Biochemist: The target is a bacterial protein containing a DUF2147 domain.

Target sequence: MKFKIALLTIFLTMTVGLNTSFAQQNLVEGFWLTQNERSVIETFKCDEGLCGKIHWIIDGGMTSDSENPDINLKNRPLCNLGILWGFSQNPSNPNVWEGGKIYKADDGDTYSATLSVKDANTLFVRGYVGLPIFGKSQTWTRVSPANYPSCGI

Starting design, a helical minibinder: MNNEELAKELYRLVMKYYEAFEKGEGLSKEDSERLKEVLEEASKRNLPPEANEMFSEAVEDMLEEAKIYGLQETIKWLKKLQRNRQ

A model of the two together, with the target as the first chain:
């Protein structure tokens, strides 16, 4: 009982000071369930800025890159395939990552993309040709990799 | 392109933008590039009143969407179009 009272008092006074530092770093990195819930994409820092790869695919989902227009790539596995690359963080809005690309295995096409961290668990992914304002947005949801085992071993 | 032709093209493409938005879709590459050109040109002209009103409303709606999705370069571009009209 004595530890409960002390923890509540100290915790209440300290939490106000701690919350300001964690909100700004690396929220764009993590494991994201796509809007249609058919895959989980891992995002991570790379030499080219921010990258992403297919981490998990739904049972019965597409497993080969069969829609790729390059005949030499059609048989490559989708698991662990890099599908996001070339993003740069906007210096005036650190939640926005722009100038990148997304590969859509469903149609074999590469689109320009912008990523926006809406909150700790929500990533807006906008794919476009031409201007981003005329593109299409999806909402990806943060998930734990413990619940979505890697498709590749 | 004269002002009447530009006003018609503006109407056609702005309506395509709203239709795509309602369907949760993007514009084609051709329509996206064309709408950019038409908005930039319309920003520099004194069009008929209905076309000017459509331009202003469309740019404000695009600006609101761009802010939701954090499209910083789009926000700058749309604000430039508004300044051109002044």
């Amino acid at each position: 009982m004595k530890f409960k009272i002390a923890l509540l008092t100290i915790f209440l006074t300290m939490t106000v000071g701690l919350n300001t530092s964690f909100a700004q770093q690396n929220l764009v990195e993590g494991f994201w369930l796509t809007q249609n819930e058919r895959s989980v994409i891992e995002t991570f820092k790379c030499d080219e800025g921010l990258c992403g790869k297919i981490h998990w695919i739904i049972d019965g989902g597409m497993t080969s890159d069969s829609e790729n227009p390059d005949i030499n790539l059609k048989n490559r596995p989708l698991c662990n395939l890099g599908i996001l690359w070339g993003f740069s963080q906007n210096p005036s809005n650190p939640n926005v990552w722009e100038g990148g690309k997304i590969y859509k295995a469903d149609d074999g096409d590469t689109y320009s993309a912008t990523l926006s961290v809406k909150d700790a668990n929500t990533l807006f992914v906008r794919g476009y040709v031409g201007l981003p304002i005329f593109g299409k947005s999806q909402t990806w949801t943060r998930v734990s990799p413990a619940n979505y085992p890697s498709c590749g071993i | 392109m004269n002002n009447e032709e530009l006003a018609k093209e503006l109407y056609r493409l702005v309506m395509k933008y709203y239709e795509a938005f309602e369907k949760g879709e993007g514009l084609s590459k051709e329509d996206s590039e064309r709408l950019k050109e038409v908005l930039e040109e319309a920003s520099k002209r004194n069009l008929p009143p209905e076309a000017n009103e459509m331009f202003s409303e469309a740019v404000e709606d695009m600006l609101e969407e761009a802010k939701i999705y954090g499209l910083q370069e789009t926000i700058k571009w749309l604000k430039k179009l508004q300044r051109n009209r002044q």

Where is the site?

Structural biologist: It covers the target's largely hydrophobic loop from V129 to G135 and nearby strand residues, including T114, F124, R126, K136 and S137. All structures and binding outcomes here are computed, and none has been measured. Each trial alters the template, meaning the best design so far.

Biochemist: Could G24->W/W77->V cost the binder some of its grip?

Structural biologist: Yes, the predicted grip loosens sharply. The binder's loop residue G24 only grazes target K136, while W77 in helix 4 rests against target L131. The variant has no reliable placement. Valine may leave L131 uncovered, or tryptophan may strain a loop that needs glycine's flexibility.

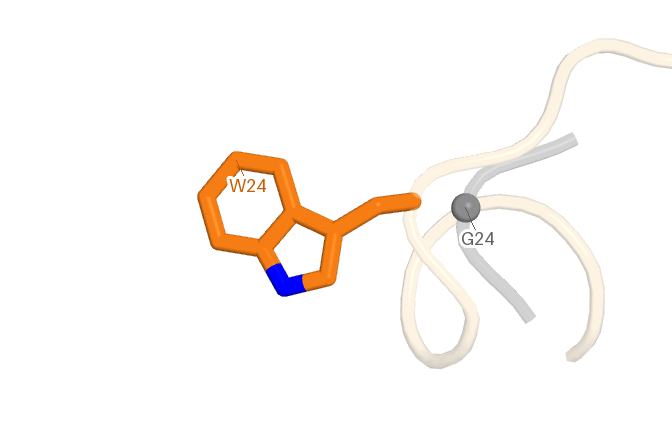
G24->W, with no target residue near enough to draw; close-ups show old side chains in gray, new ones in orange and target residues in blue. Each close-up shows one of several predicted models, with close polar atoms joined by dashes; the description keeps to bonds found in a majority of the models.

Biochemist: What is the impact of L71->D/E73->A on binding strength?

Structural biologist: Predicted strength falls steeply. The binder's L71, in a loop, nestles among target T114, R126, P132 and I133, where burying a charge would probably be costly. Alanine removes the like-charge pairing of binder E73 with target E98, but any benefit is hidden, and no dependable complex emerges.

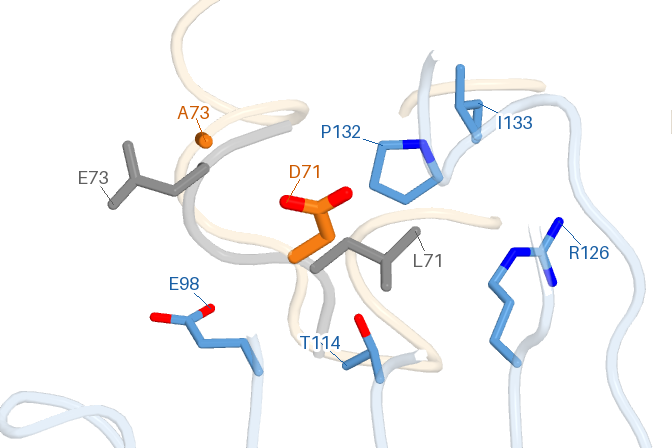
L71->D/E73->A beside target E98, T114, R126, P132 and I133.

Biochemist: Is M62->I/T74->D expected to increase affinity?

Structural biologist: Yes, an increase is expected, and this becomes the template. In helix 3, isoleucine keeps methionine's contacts with target I133 and F134. In helix 4, T74 touches I133, whereas aspartate also reaches P132. Binder A66 gains contact with I133 and W77 with F134, while Q72 leaves target N93. The fit around the loop looks closer, though neither swap can take the credit alone.

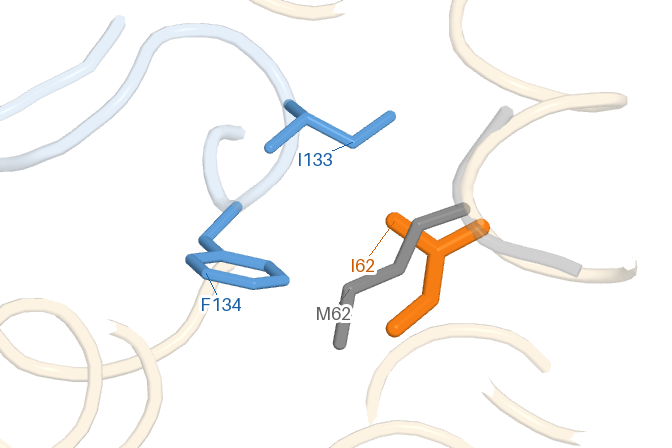
M62->I beside target I133 and F134.

Biochemist: Tell me plainly whether E25->K/L35->M helps or harms.

Structural biologist: It harms predicted binding badly. Binder position 25 skims target G135 and K136 before and after, and position 35 in helix 2 still meets F134, so the contacts explain little. Placing lysine near the positive K136 could create repulsion.

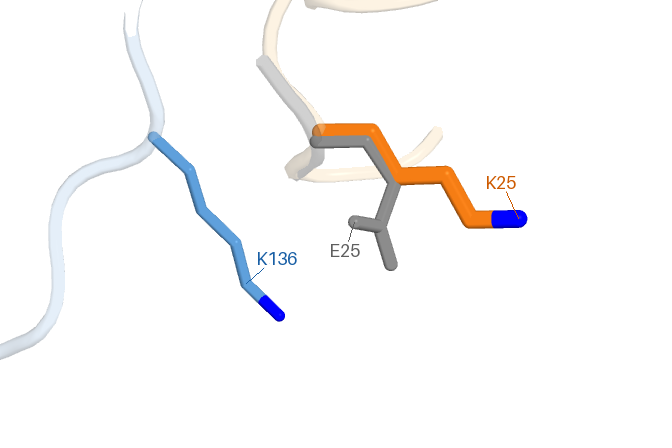
E25->K near target K136, with the old binder laid onto the new pose.

Biochemist: Does I62->M/R85->Q render the binder less effective?

Structural biologist: No, it is predicted to be more effective, and both swaps are kept. The restored methionine touches target I133 and F134 as isoleucine does, and binder position 85 has no lasting target contact either way. Binder A66 loses its contact with I133, and Y69 its backbone hydrogen bond to target S116, so the contacts don't explain the gain. The earlier improvement evidently does not depend on keeping isoleucine.

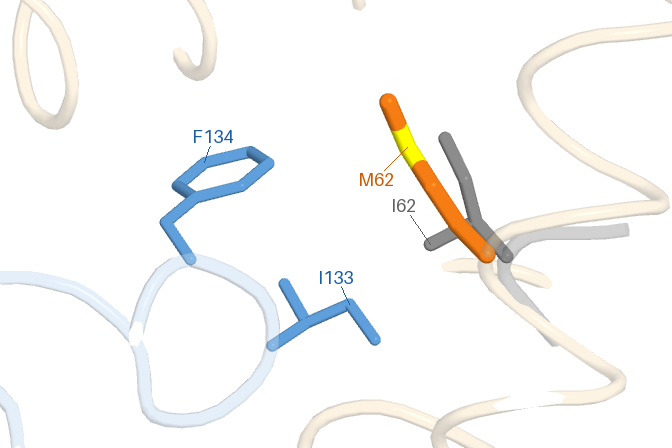
I62->M beside target I133 and F134.

Biochemist: Could Y69->L/L78->F weaken the grip?

Structural biologist: Yes, the modelled grip is far weaker. The binder's Y69 in helix 3 lies against target F124 and S137, while L78 hardly reaches I133. With the variant's position uncertain, I can only infer that leucine misses the ring's broad surface, or that phenylalanine crowds helix 4.

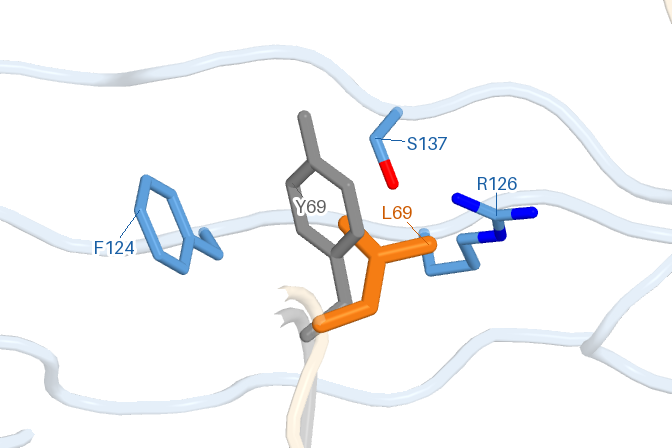
Y69->L near target F124, R126 and S137, with the variant laid onto the earlier design's pose.

Biochemist: How does Y69->F/D74->T affect binding strength?

Structural biologist: Predicted strength decreases. Phenylalanine keeps the contacts with target F124 and S137 and regains the backbone hydrogen bond to S116. In this template, binder D74 touches P132 and I133 and hydrogen-bonds to the I133 backbone. Threonine keeps only the I133 contact, and binder W77 parts from F134. That makes aspartate the likelier loss, although tyrosine's hydroxyl may matter too.

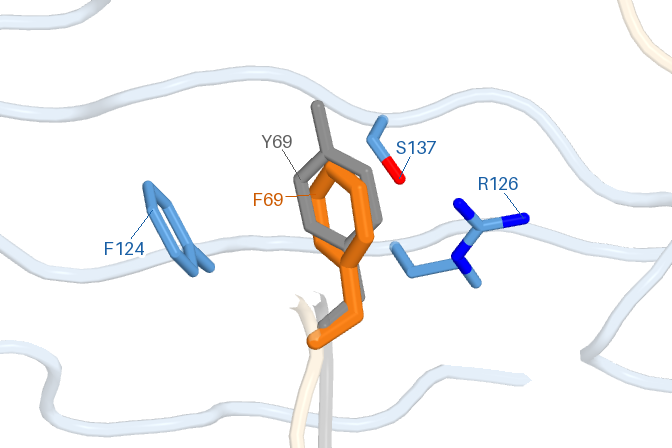
Y69->F beside target F124, R126 and S137.

Biochemist: Should we expect higher affinity from L27->V/L35->K?

Structural biologist: No, a large decrease is expected. Both binder leucines lie against target F134, and L27, in a loop, also forms a backbone-to-backbone hydrogen bond with it. The variant finds no convincing fit. Shorter valine and charged lysine plausibly spoil the greasy pocket around that ring.

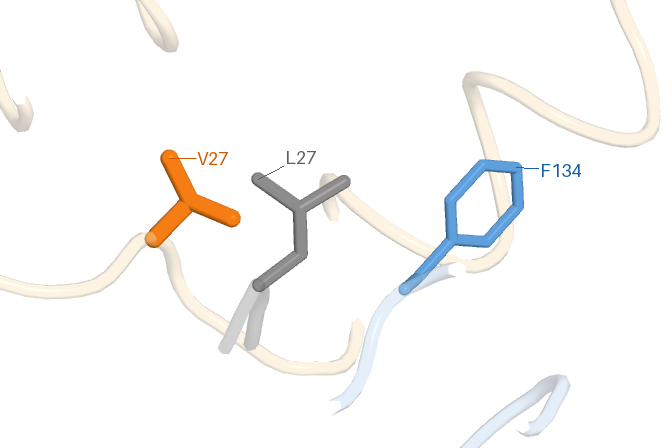
L27->V near target F134, with the variant laid onto the earlier design's pose.

Biochemist: Does S32->N/Y69->F/L71->D help or harm?

Structural biologist: It does great harm in the prediction. Binder S32 in helix 2 sits against target F134, where asparagine may be too bulky. Phenylalanine can preserve Y69's contacts, as we saw, but aspartate again replaces the well-enclosed L71, and again the binder cannot be placed reliably. I suspect that swap most, without being able to isolate it.

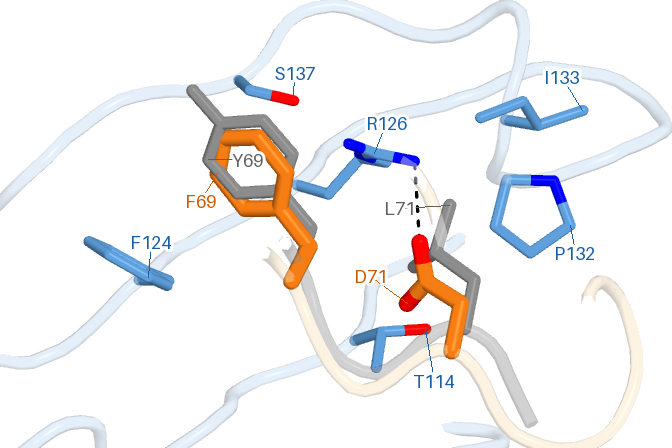
Y69->F/L71->D beside target T114, F124, R126, P132, I133 and S137.

Biochemist: Does L27->K/E65->L/I68->V make the binder less effective?

Structural biologist: Yes, much less, as computed. Binder L27 covers target F134, E65 in helix 3 forms a salt bridge with R126 and touches I133, and I68 merely brushes F124. No trustworthy arrangement results. Putting a charge beside the ring and removing the arginine's partner could both contribute.

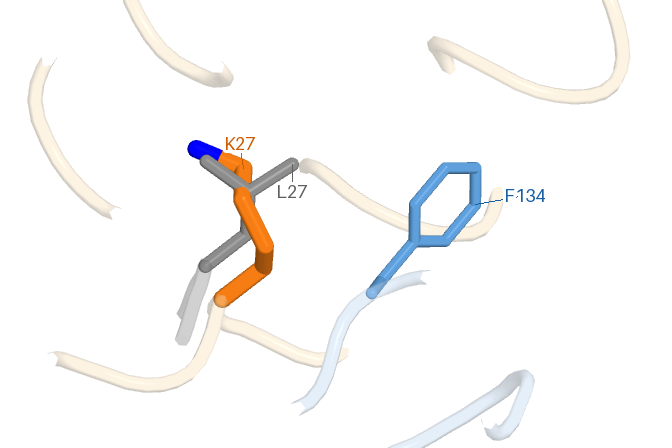
L27->K near target F134.

Biochemist: Could E65->L/Y69->D cost some grip?

Structural biologist: Yes, the predicted grip slackens greatly. Leucine cannot reproduce the binder's salt bridge to target R126, and aspartate lacks the ring that meets F124 and S137. The binding mode becomes uncertain, so moving the acid along helix 3 apparently does not compensate.

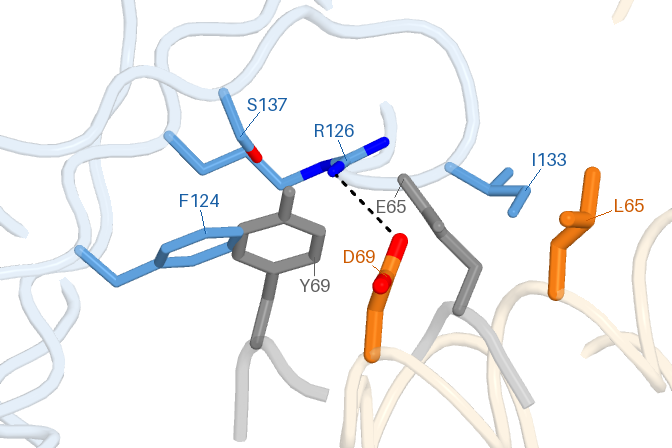
E65->L/Y69->D near target F124, R126, I133 and S137.

Biochemist: What does K29->E/D74->G do to binding strength?

Structural biologist: It drops substantially in the model. Binder position 29 in helix 2 touches target V129 with either charge. Glycine, however, gives up D74's contacts with P132 and I133 and its hydrogen bond to the target backbone. It may also destabilize helix 4.

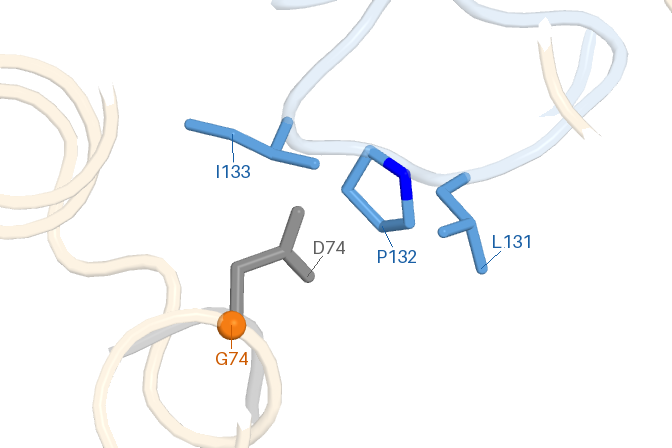
D74->G near target L131, P132 and I133.

Biochemist: Is L35->A/S56->K/E73->K expected to raise affinity?

Structural biologist: Yes, a rise is expected, and all three swaps enter the template. Alanine still touches target F134, so leucine's bulk seems unnecessary. Binder positions 56 and 73 make no persistent target contact before or after. A lysine at 73 might suit target E98, which lies near the starting glutamate, but the contacts don't establish a cause.

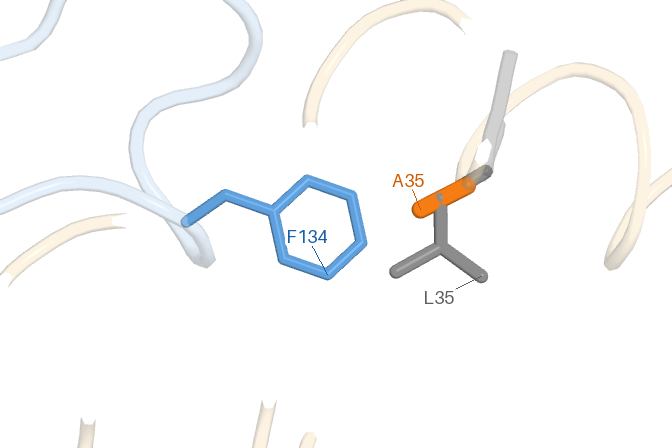
L35->A beside target F134.

Biochemist: Plainly, does E65->Q/Y69->L help or harm?

Structural biologist: It harms predicted binding severely. Glutamine loses the salt bridge to target R126 and only grazes I133. Leucine leaves F124 and S137, just skimming R126. Binder S32 also loses its hydrogen bond to the target's L131 backbone, and L71 its contact with T114. Glutamine is about glutamate's size, so charge may be what counts, though the ring is lost too.

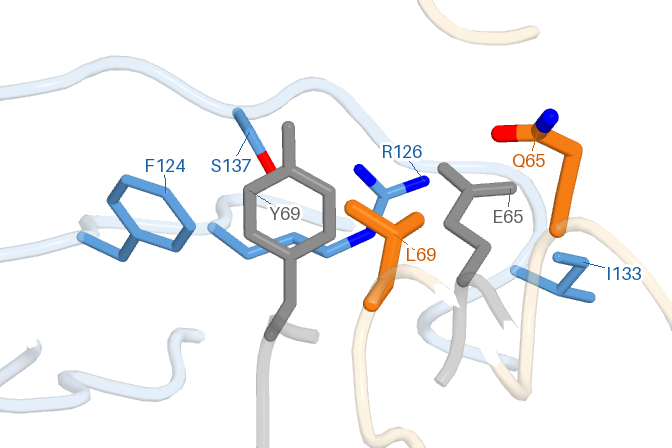
E65->Q/Y69->L near target F124, R126, I133 and S137.

Biochemist: Does K29->E/D74->S leave the binder less effective?

Structural biologist: Yes, it is predicted to be less effective. Glutamate keeps the contact with target V129. Serine retains the contact and hydrogen bond with I133 but misses P132, and binder S32 loses its bond to L131. The setback is milder than with glycine, which hints that the I133 bond is useful, though the templates differ and K29->E may contribute to both.

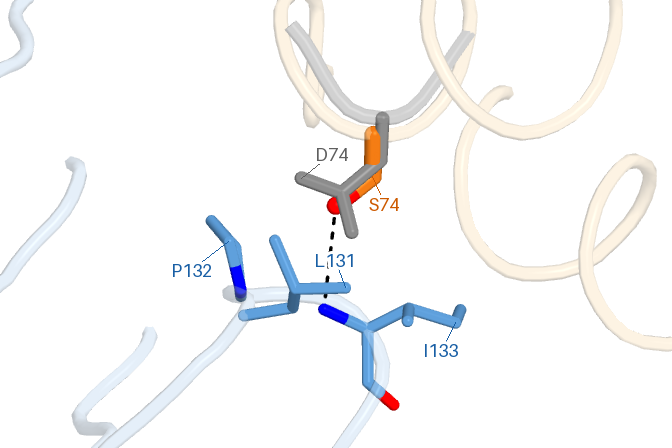
D74->S near target L131, P132 and I133.

Biochemist: Could G26->R/L27->I loosen the grip?

Structural biologist: No, the predicted grip stays about the same, so the template stands. Binder G26 hardly touches target F134, G135 and K136, whereas arginine lies against Y111, G135 and K136. Isoleucine preserves leucine's contact and backbone hydrogen bond with F134. The extra contact brings no net gain, perhaps because it puts like charges together.

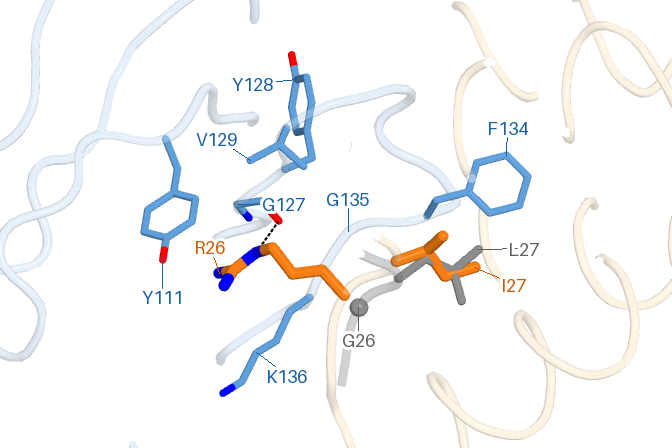
G26->R/L27->I beside target Y111 and the stretch including V129, F134, G135 and K136.

Biochemist: What is the impact of E65->K/A66->G?

Structural biologist: Computed binding strength decreases sharply. Lysine ends the salt bridge, probably repels target R126, and only brushes I133. Binder position 66 has little contact with I133 either way, but glycine could weaken helix 3. Binder Y69 now meets R126, while S32 loses its hydrogen bond to L131.

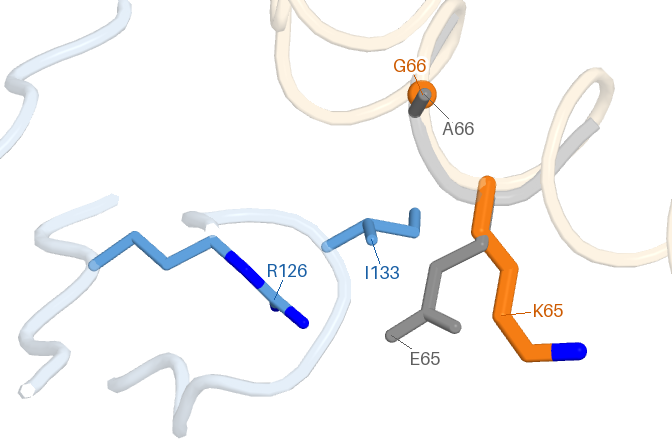
E65->K/A66->G near target R126 and I133.

Biochemist: Is E25->K/A35->D expected to increase affinity?

Structural biologist: No, a large decrease is expected. In this template, binder E25 forms a salt bridge with target K136, which lysine cannot make. Aspartate still touches F134, but places a charge against a hydrophobic ring. Either could account for the loss.

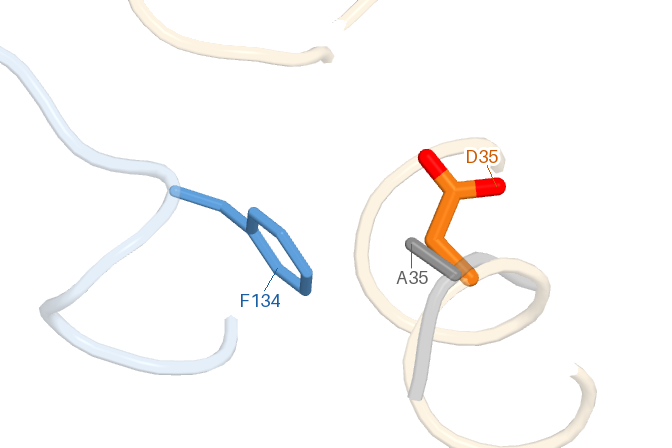
A35->D beside target F134.

Biochemist: Which design is best overall?

Structural biologist: The one carrying L35->A/S56->K/E73->K/T74->D/R85->Q relative to the start. Its predicted binding is far better, and its interface is modelled with confidence.

Final sequence: MNNEELAKELYRLVMKYYEAFEKGEGLSKEDSERAKEVLEEASKRNLPPEANEMFKEAVEDMLEEAKIYGLQKDIKWLKKLQRNQQ

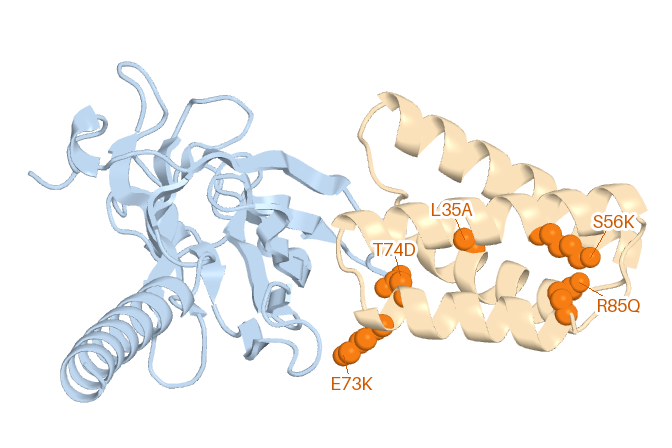
The final complex, with the target pale blue, the binder pale orange and side chains that differ from the start as orange spheres.

Biochemist: So what does this target want from a binder?

Structural biologist: The predictions favor a mostly nonpolar cradle for its loop. Binder Y17, L27, S32, A35 and M62 surround target F134, while M62 and L71 meet I133, and K36 and W77 cover L131. Leucine or isoleucine suits position 27, methionine or isoleucine suits 62, and alanine suffices at 35. An aromatic ring at 69, preferably tyrosine, lies against target F124.

They also favor well-placed polar partners: binder E65 for target R126, E25 for K136, and D74 and S32 for the backbones of I133 and L131. They argue against charges at 27, 35 or 71, lysine at 25, removing the acid at 65 or 74, and shrinking 69 or 77. Since every trial combines swaps, these preferences at individual positions remain inferences.